Interviewer: The target is a YlxR family protein from an unclassified Spiroplasma: MAKQKLVYRQCIVTKVVVLRSELIRVVKTKQEQVLVDLNYCLAGKGAYVKREVAIIEKMQKKQLLEKIFKTQIVDNIYLLLLKVVKEQEHSN

The starting nanobody, numbered sequentially, is: EVQLVESGGGVVQPGRSLRLSCAASGFTLRNYQMHWVRQAPGKGLEWIGWILGGDVEQYNPSLKSLVTISRDDSTNTLYLQMNSLRAEDTAIYYCARGASGEDSAGLDYWGKGTLVTVSS

Here is the predicted structure of the unmutated complex.
């Protein structure tokens, strides 16, 4: 019985299932707050997206987070996701 | 060995500001998602915010921009600036490192914490 588990999740844009580490998690908490969850540790309903600028821009254009969470998304969440992806392009 | 050491806690009057420090050794802060978390007496852990790289950051919305996280890469030190302190901000404040790597999740290293008491 393996003691370490790989976690796979579907990207909400591409619909492709990949390792969770390839995705950024966005969470809607019980307090109805929508947050970027870089370490997969916040409680709530999660949505996952590939760490690619074009994919995040497509998600924003289609308003996928609004549809999934059934709530208004302040624009800073999409901007924050773009900043995270751009910052992570400078690290391994 | 990875170590995180918080400092700067103490007794402070309501309405005042306080800056906490977290000295890191054994790794480079800039390469990790760094977090501040607090625990008020008799309560669970409350996430304050994280910083990634130079200026990418997210905060717990319930703290209403009363807090600011910053980092000094030359001293490998993480900071938490807290303004307009209230009695409910009394807590042990921890800095913590986000786990990294393909299969990692959560916060892998924590400091021992520094106590902040807000009291008149």
């Amino acid at each position: 019985m393996a003691k370490q588990k790989l976690v796979y999740r579907q990207c909400i844009v591409t619909k492709v299932v990949v390792l969770r580490s390839e995705l950024i998690r966005v969470v809607k908490t019980k307090q109805e707050q929508v947050l970027v969850d870089l370490n997969y540790c916040l409680a709530g309903k999660g949505a996952y997206v590939k760490r690619e600028v074009a994919i995040i821009e497509k998600m924003q254009k289609k308003q996928l987070l609004e549809k999934i969470f059934k709530t208004q998304i302040v624009d800073n969440i999409y901007l924050l996701l773009l900043k995270v992806v751009k910052e992570q392009e400078h690290s391994n | 060995e990875v170590q995180l050491v918080e400092s700067g806690g103490g007794v402070v009057q309501p309405g005042r500001s306080l800056r906490l420090s977290c000295a890191a050794s054994g790794f480079t802060l800039r390469n990790y998602q760094m977090h501040w978390v607090r625990q008020a007496p008799g309560k669970g852990l409350e996430w304050i915010g994280w910083i990634l790289g130079g200026d990418v950051e997210q905060y717990n919305p319930s703290l209403k921009s009363l807090v600011t996280i910053s980092r000094d890469d030359s001293t490998n030190t993480l900071y938490l600036q807290m303004n307009s302190l209230r009695a409910e901000d009394t807590a042990i404040y921890y800095c913590a490192r986000g786990a990294s790597g393909e299969d990692s999740a959560g916060l892998d290293y924590w400091g021992k914490g520094t106590l902040v008491t807000v009291s008149s």

Designer: All structures and outcomes here are computed predictions, not measurements.

Interviewer: Is the binder improved by Val56Arg/Ala99Leu/Ser104Trp?

Designer: It appears not; predicted binding worsens greatly. In the starting binder, CDR2's Val56 rests against the target's helical residues Lys83, Val84 and Glu87. In CDR3, the Ala99 backbone hydrogen-bonds to target Asn39, while Ser104 grazes target Arg20 and Tyr40. All three replacements are larger, so crowding is plausible, but the candidate has no reliable placement and no single mutation can be blamed.

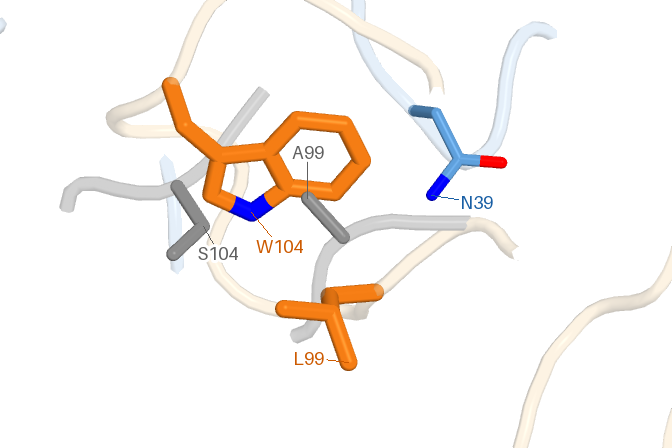
Ser104Trp and Ala99Leu overlaid on the earlier pose near target Asn39, with old side chains gray, new ones orange and target residues blue. Each close-up shows one of several predicted models, with close polar atoms joined by dashes; only those that persist from model to model count as bonds in the text.

Interviewer: Is the Gln33Thr/Trp50Met/Ser104Tyr candidate worse at binding than the start?

Designer: Yes, it is predicted to be far worse. The binder's Gln33, in CDR1, touches target Leu38 and hydrogen-bonds to Asn39. Its Trp50, in CDR2, covers target Val36, Leu38 and Leu80 and bonds to the Val36 backbone. Methionine lacks that broad ring and its hydrogen-bond donor, which may matter, though the mutations come together and their new contacts are uncertain.

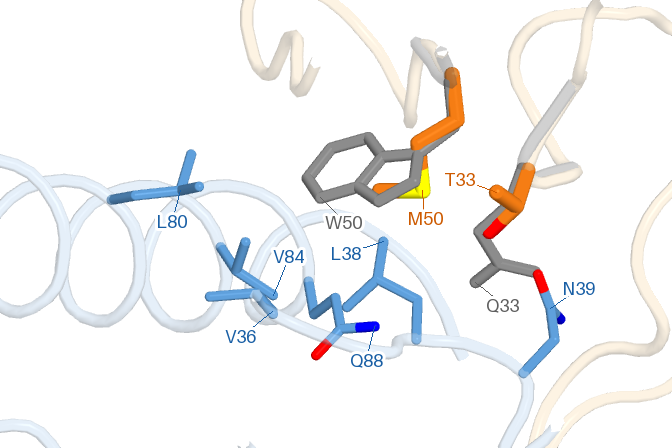
Trp50Met and Gln33Thr on the earlier pose, with target Val36, Leu38, Asn39 and Leu80.

Interviewer: Should Gly101Ala be avoided?

Designer: Yes, predicted binding drops. Gly101 in CDR3 only brushes target Ser21, and the alanine version cannot be placed with confidence. So light a contact explains little; perhaps the loop needs glycine's backbone freedom.

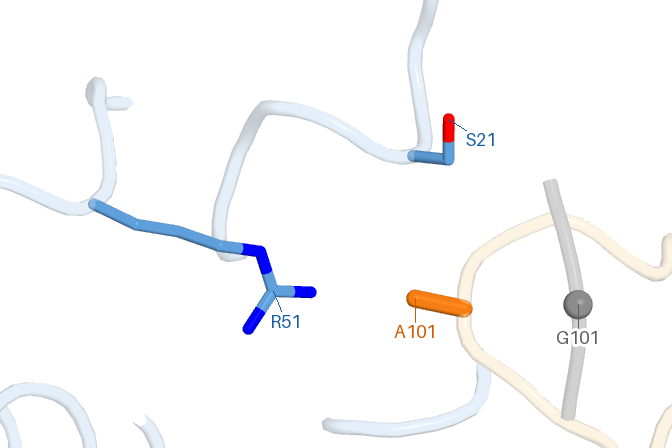
Gly101Ala on the earlier pose, with target Ser21 and Arg51.

Interviewer: Does Trp50Ile/Gly54Lys/Gln58Leu improve the binder?

Designer: It appears not; modelled binding falls sharply, leaving no dependable pose. The binder's Trp50 and Gln58 both hydrogen-bond to the backbone of target Val36, on a strand, while Gly54 skims target Glu87. Isoleucine and leucine are hydrophobic like the target's nearby side chains, but cannot supply those bonds. That is a possible cause, inseparable here from the added lysine.

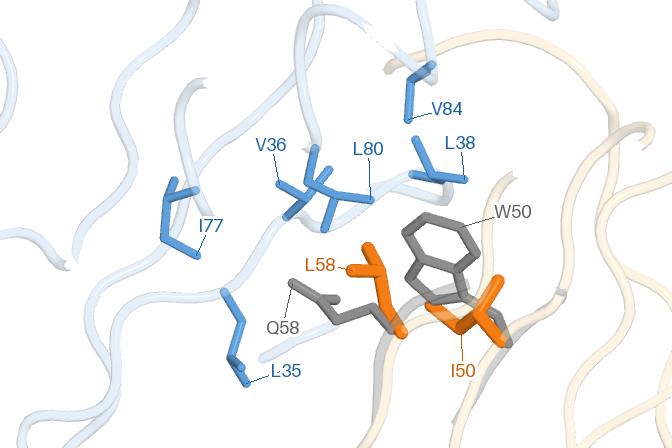
Trp50Ile and Gln58Leu on the earlier pose, with target Leu35, Val36, Leu38 and Leu80.

Interviewer: Does the Ser104Asp candidate bind less well than the start?

Designer: Yes, much less well in the prediction. The binder's serine lightly touches target Arg20 and Tyr40, and an aspartate might be expected to pair with that arginine. Yet no convincing complex emerges, and the contacts do not explain the loss.

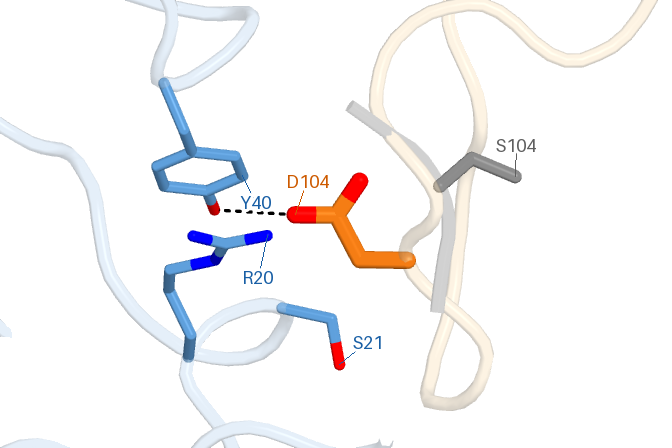
Ser104Asp with target Arg20, Ser21 and Tyr40.

Interviewer: Should Leu52Val be avoided?

Designer: Yes, computed binding drops steeply. Leu52 in CDR2 lies against target Leu38, Glu87 and Gln88, spanning a loop and a helix. Valine is also hydrophobic, but it is shorter and branches closer to the backbone. It may fail to reach across, although its placement is unresolved.

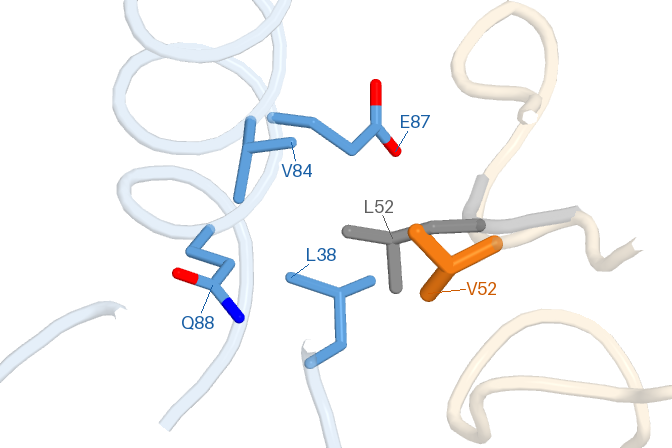
Leu52Val on the earlier pose, with target Leu38, Glu87 and Gln88.

Interviewer: Is the binder improved by Val56Trp?

Designer: It appears not; predicted binding is far weaker. The binder's valine fits against target Lys83, Val84 and Glu87, whereas tryptophan yields no trustworthy arrangement. Its rigid double ring is probably too bulky for that helix face. The start remains the working design.

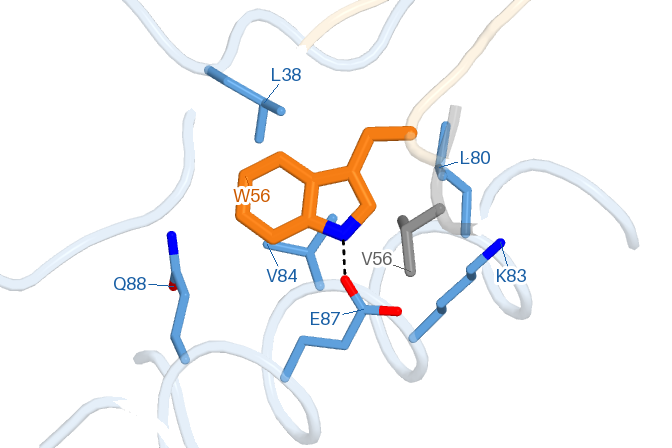
Val56Trp with target Lys83, Val84 and Glu87.

Interviewer: Is Gly53Ser/Val56Ile/Tyr59His worse at binding than the working design?

Designer: No, it is predicted to be far better, and it becomes the working design. In CDR2, Gly53 hardly meets target Glu87, but serine rests against it and forms a hydrogen bond. Ile56 keeps valine's helix contacts with a slightly larger side chain, and His59, like the tyrosine, only grazes target Leu35.

Elsewhere, binder Asp103 gains a salt bridge to target Arg20 and the Ser104 backbone bonds to target Asn39, while binder Leu52 loses touch with Glu87. The serine's new bond is an attractive explanation, but the gain belongs to the three mutations together.

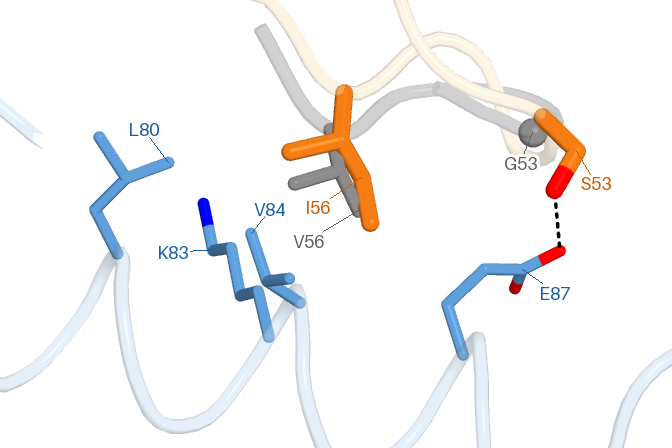
Val56Ile and Gly53Ser with target Lys83, Val84 and Glu87.

Interviewer: Should Ala105Glu be avoided in this working design?

Designer: Yes, expected binding drops a long way. Ala105 in CDR3 sets its methyl group against target Tyr40. With glutamate the binding geometry is uncertain; a longer, charged side chain may be hard to accommodate beside that aromatic ring.

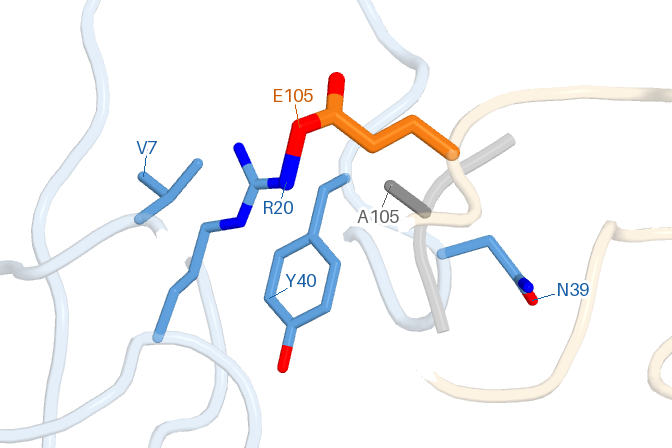
Ala105Glu with target Arg20, Asn39 and Tyr40.

Interviewer: Does Gln58Tyr improve the binder?

Designer: Apparently not; modelled binding is much worse. Gln58 in CDR2 nestles among target Leu35, Val36 and Leu80 while bonding to the Val36 backbone. Tyrosine gives no reliable pose. It can form hydrogen bonds too, but its ring probably holds the hydroxyl in an unsuitable place.

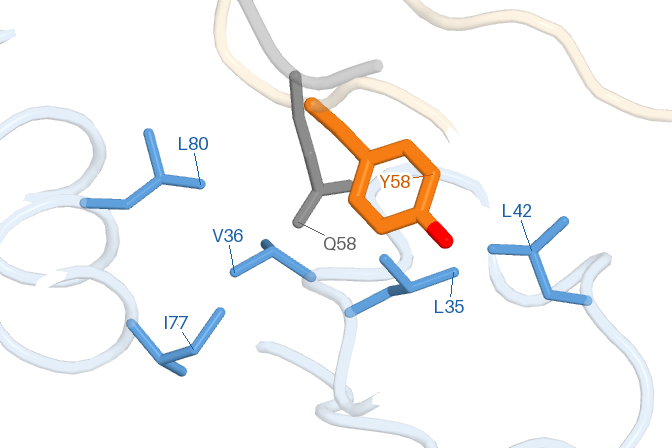
Gln58Tyr on the earlier pose, with target Leu35, Val36 and Leu80.

Interviewer: Is the Gln58Leu/Ala99Arg/Ala105Ile candidate worse than the working design?

Designer: Yes, far worse by prediction, with no settled position on the target. Leucine removes the binder amide that bonds to target Val36. The other mutations enlarge the CDR3 alanines that meet target Asn39 and Tyr40. Either the lost bond or crowding could be responsible.

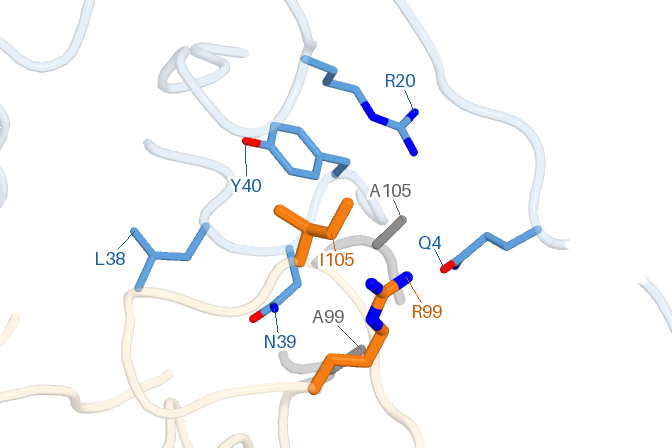
Ala105Ile and Ala99Arg on the earlier pose, with target Leu38, Asn39 and Tyr40.

Interviewer: Is Gln58Arg one to avoid?

Designer: Yes, predicted binding falls heavily. Arginine can donate hydrogen bonds, but it is longer than glutamine and brings a charge toward the target's hydrophobic Leu35, Val36 and Leu80. Its own contacts cannot be established. Together with the tyrosine result, this suggests the site needs glutamine's particular size and neutral amide.

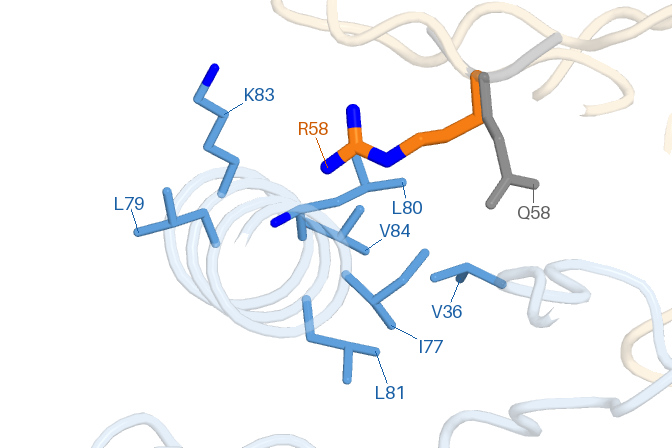
Gln58Arg on the earlier pose, with target Val36, Ile77 and Leu80.

Interviewer: Is the binder improved by Ser104Arg?

Designer: It appears so; predicted binding is better, and the mutation joins the working design. Binder residue 104 keeps its backbone bond to target Asn39 and now also leans on target Ser21, while binder Leu52 regains contact with target Glu87. The arginine lies near the target's Arg51, a like charge, so the benefit more plausibly comes from added packing than from charge attraction.

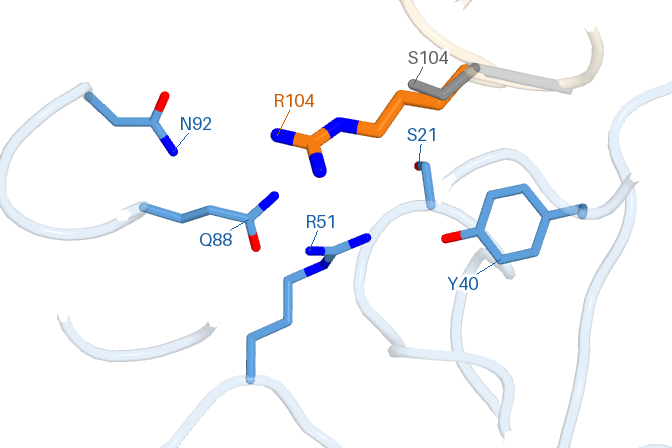
Ser104Arg with target Ser21, Tyr40 and Arg51.

Interviewer: Does Trp50Leu/Gly54Asp/Arg104Lys bind less well than that working design?

Designer: Yes, computed binding is far poorer, and the complex is ill defined. Leucine gives up the binder tryptophan's ring and its bond to target Val36. Aspartate introduces negative charge where glycine skims target Glu87, and lysine keeps arginine's charge but changes the shape offered to target Ser21. Any of these could contribute.

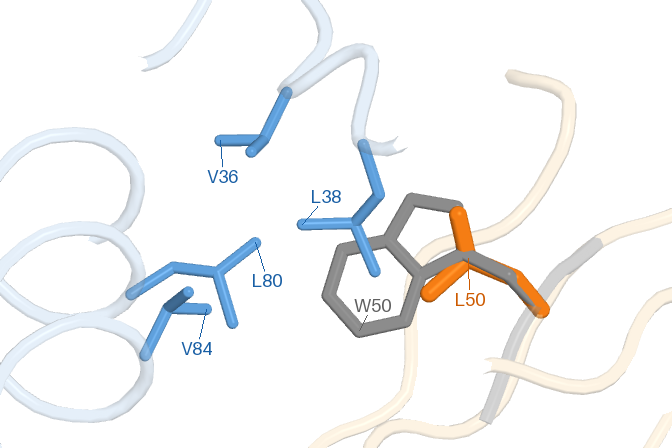
Trp50Leu on the earlier pose, with target Val36, Leu38 and Leu80.

Interviewer: Should Leu52Glu be avoided?

Designer: Yes, modelled binding drops sharply. In the working design, Leu52 sits against target Val84 and Glu87. Glutamate produces no credible pose, possibly because it places a charge beside the valine and repels Glu87. With Leu52Val also unfavorable, this position seems to need both reach and hydrophobicity.

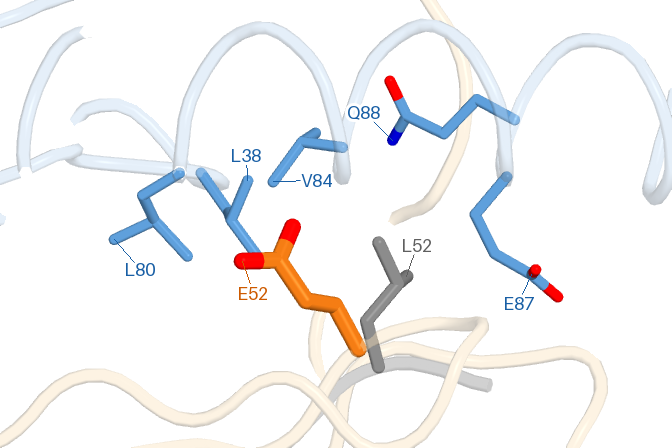
Leu52Glu on the earlier pose, with target Leu38, Val84 and Glu87.

Interviewer: Does Gly106Leu improve the binder?

Designer: It appears not; predicted binding worsens greatly. Gly106 in CDR3 makes a backbone-to-backbone hydrogen bond with target Asn39, which leucine scarcely touches. The binder's Gln33 also loses its bond to Asn39. A new bond from framework Ser62 to the target's own Gln33 evidently does not compensate. The added side chain may keep the loops from approaching closely.

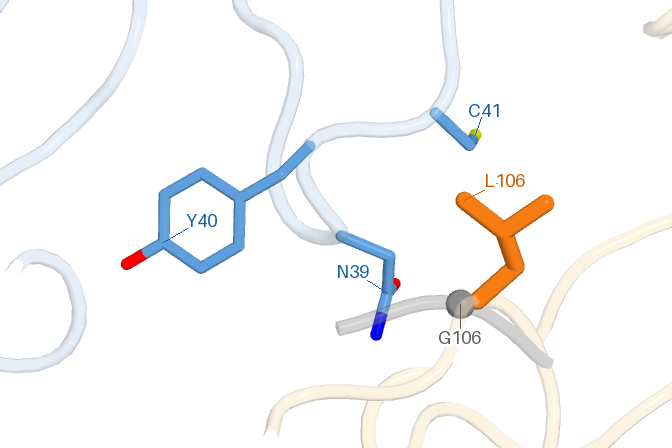
Gly106Leu with target Asn39, Tyr40 and Cys41.

Interviewer: Is the Gly106Gln candidate worse than the working design?

Designer: Yes, it is expected to bind far more weakly. The backbone bond to target Asn39 again gives way to a glancing touch, even though binder Leu107 now rests on that residue. Since polar and hydrophobic replacements both lose the bond, glycine's small size or backbone shape is probably what matters.

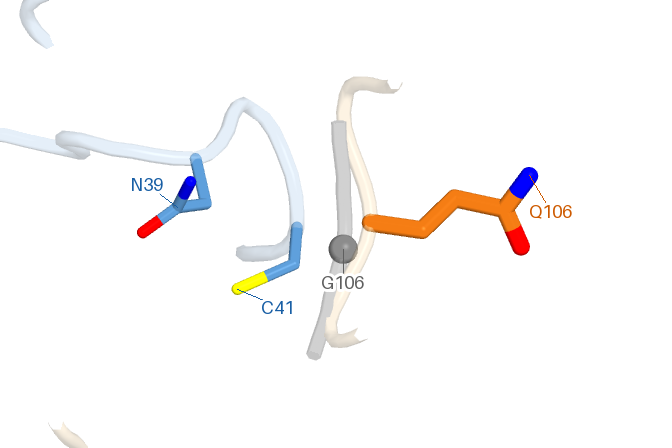
Gly106Gln with target Asn39 and Cys41.

Interviewer: Should Gln33Val in the binder be avoided?

Designer: No, it boosts predicted binding and is kept. Valine preserves this CDR1 position's contact with target Leu38 but gives up the hydrogen bond to Asn39, while binder Arg104 gains contact with target Tyr40. A compact hydrophobic group may suit Leu38 better, and Asn39 still has other partners. The similarly shaped threonine appears only alongside other mutations, so its result does not test that idea.

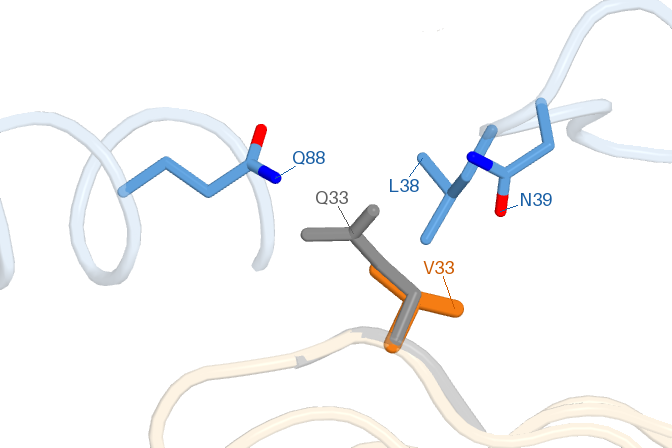
Binder Gln33Val with target Leu38, Asn39 and Gln88.

Interviewer: Which design ranks best overall?

Designer: The one carrying Gln33Val/Gly53Ser/Val56Ile/Tyr59His/Ser104Arg. It is predicted to bind far better than the start, with a confidently modelled interface. Its sequence is: EVQLVESGGGVVQPGRSLRLSCAASGFTLRNYVMHWVRQAPGKGLEWIGWILSGDIEQHNPSLKSLVTISRDDSTNTLYLQMNSLRAEDTAIYYCARGASGEDRAGLDYWGKGTLVTVSS

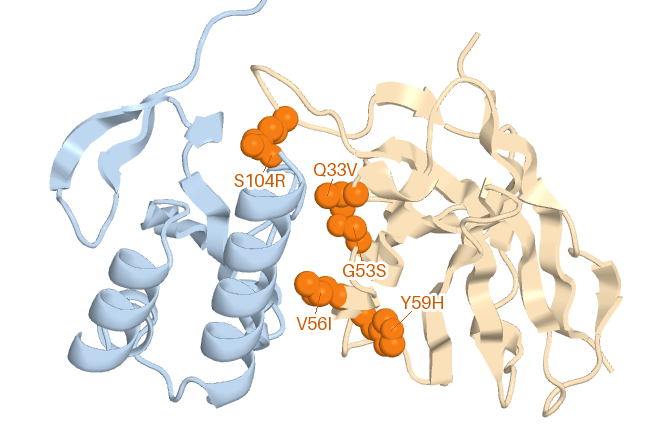
The final complex, with the target pale blue, the binder pale orange and side chains that differ from the start as orange spheres.

Interviewer: What does this target want from a binder?

Designer: Along the target's Leu35 and Val36 strand, the predictions favor hydrophobic packing combined with hydrogen bonds to the backbone. Binder Trp50 and Gln58 supply both, with framework Trp47 and Pro61 adding contact. Against the target helix bearing Lys83, Val84 and Glu87, they favor leucine at binder position 52, a modest branched side chain at 56 and a small hydrogen-bond donor at 53, though Ser53 and Ile56 are supported only as a set with His59.

Target Asn39 is the polar hub, held by binder His35 and the backbones of Ala99, Arg104 and Gly106. Around it, the predictions favor valine at binder position 33, arginine at 104, alanine at 105 and glycine at 101 and 106. They argue against acidic residues at 52, 104 or 105, a shorter side chain at 52, a bulky ring at 56, and replacing Gln58. Keeping Trp50 also looks prudent, although every candidate that loses it carries other mutations too.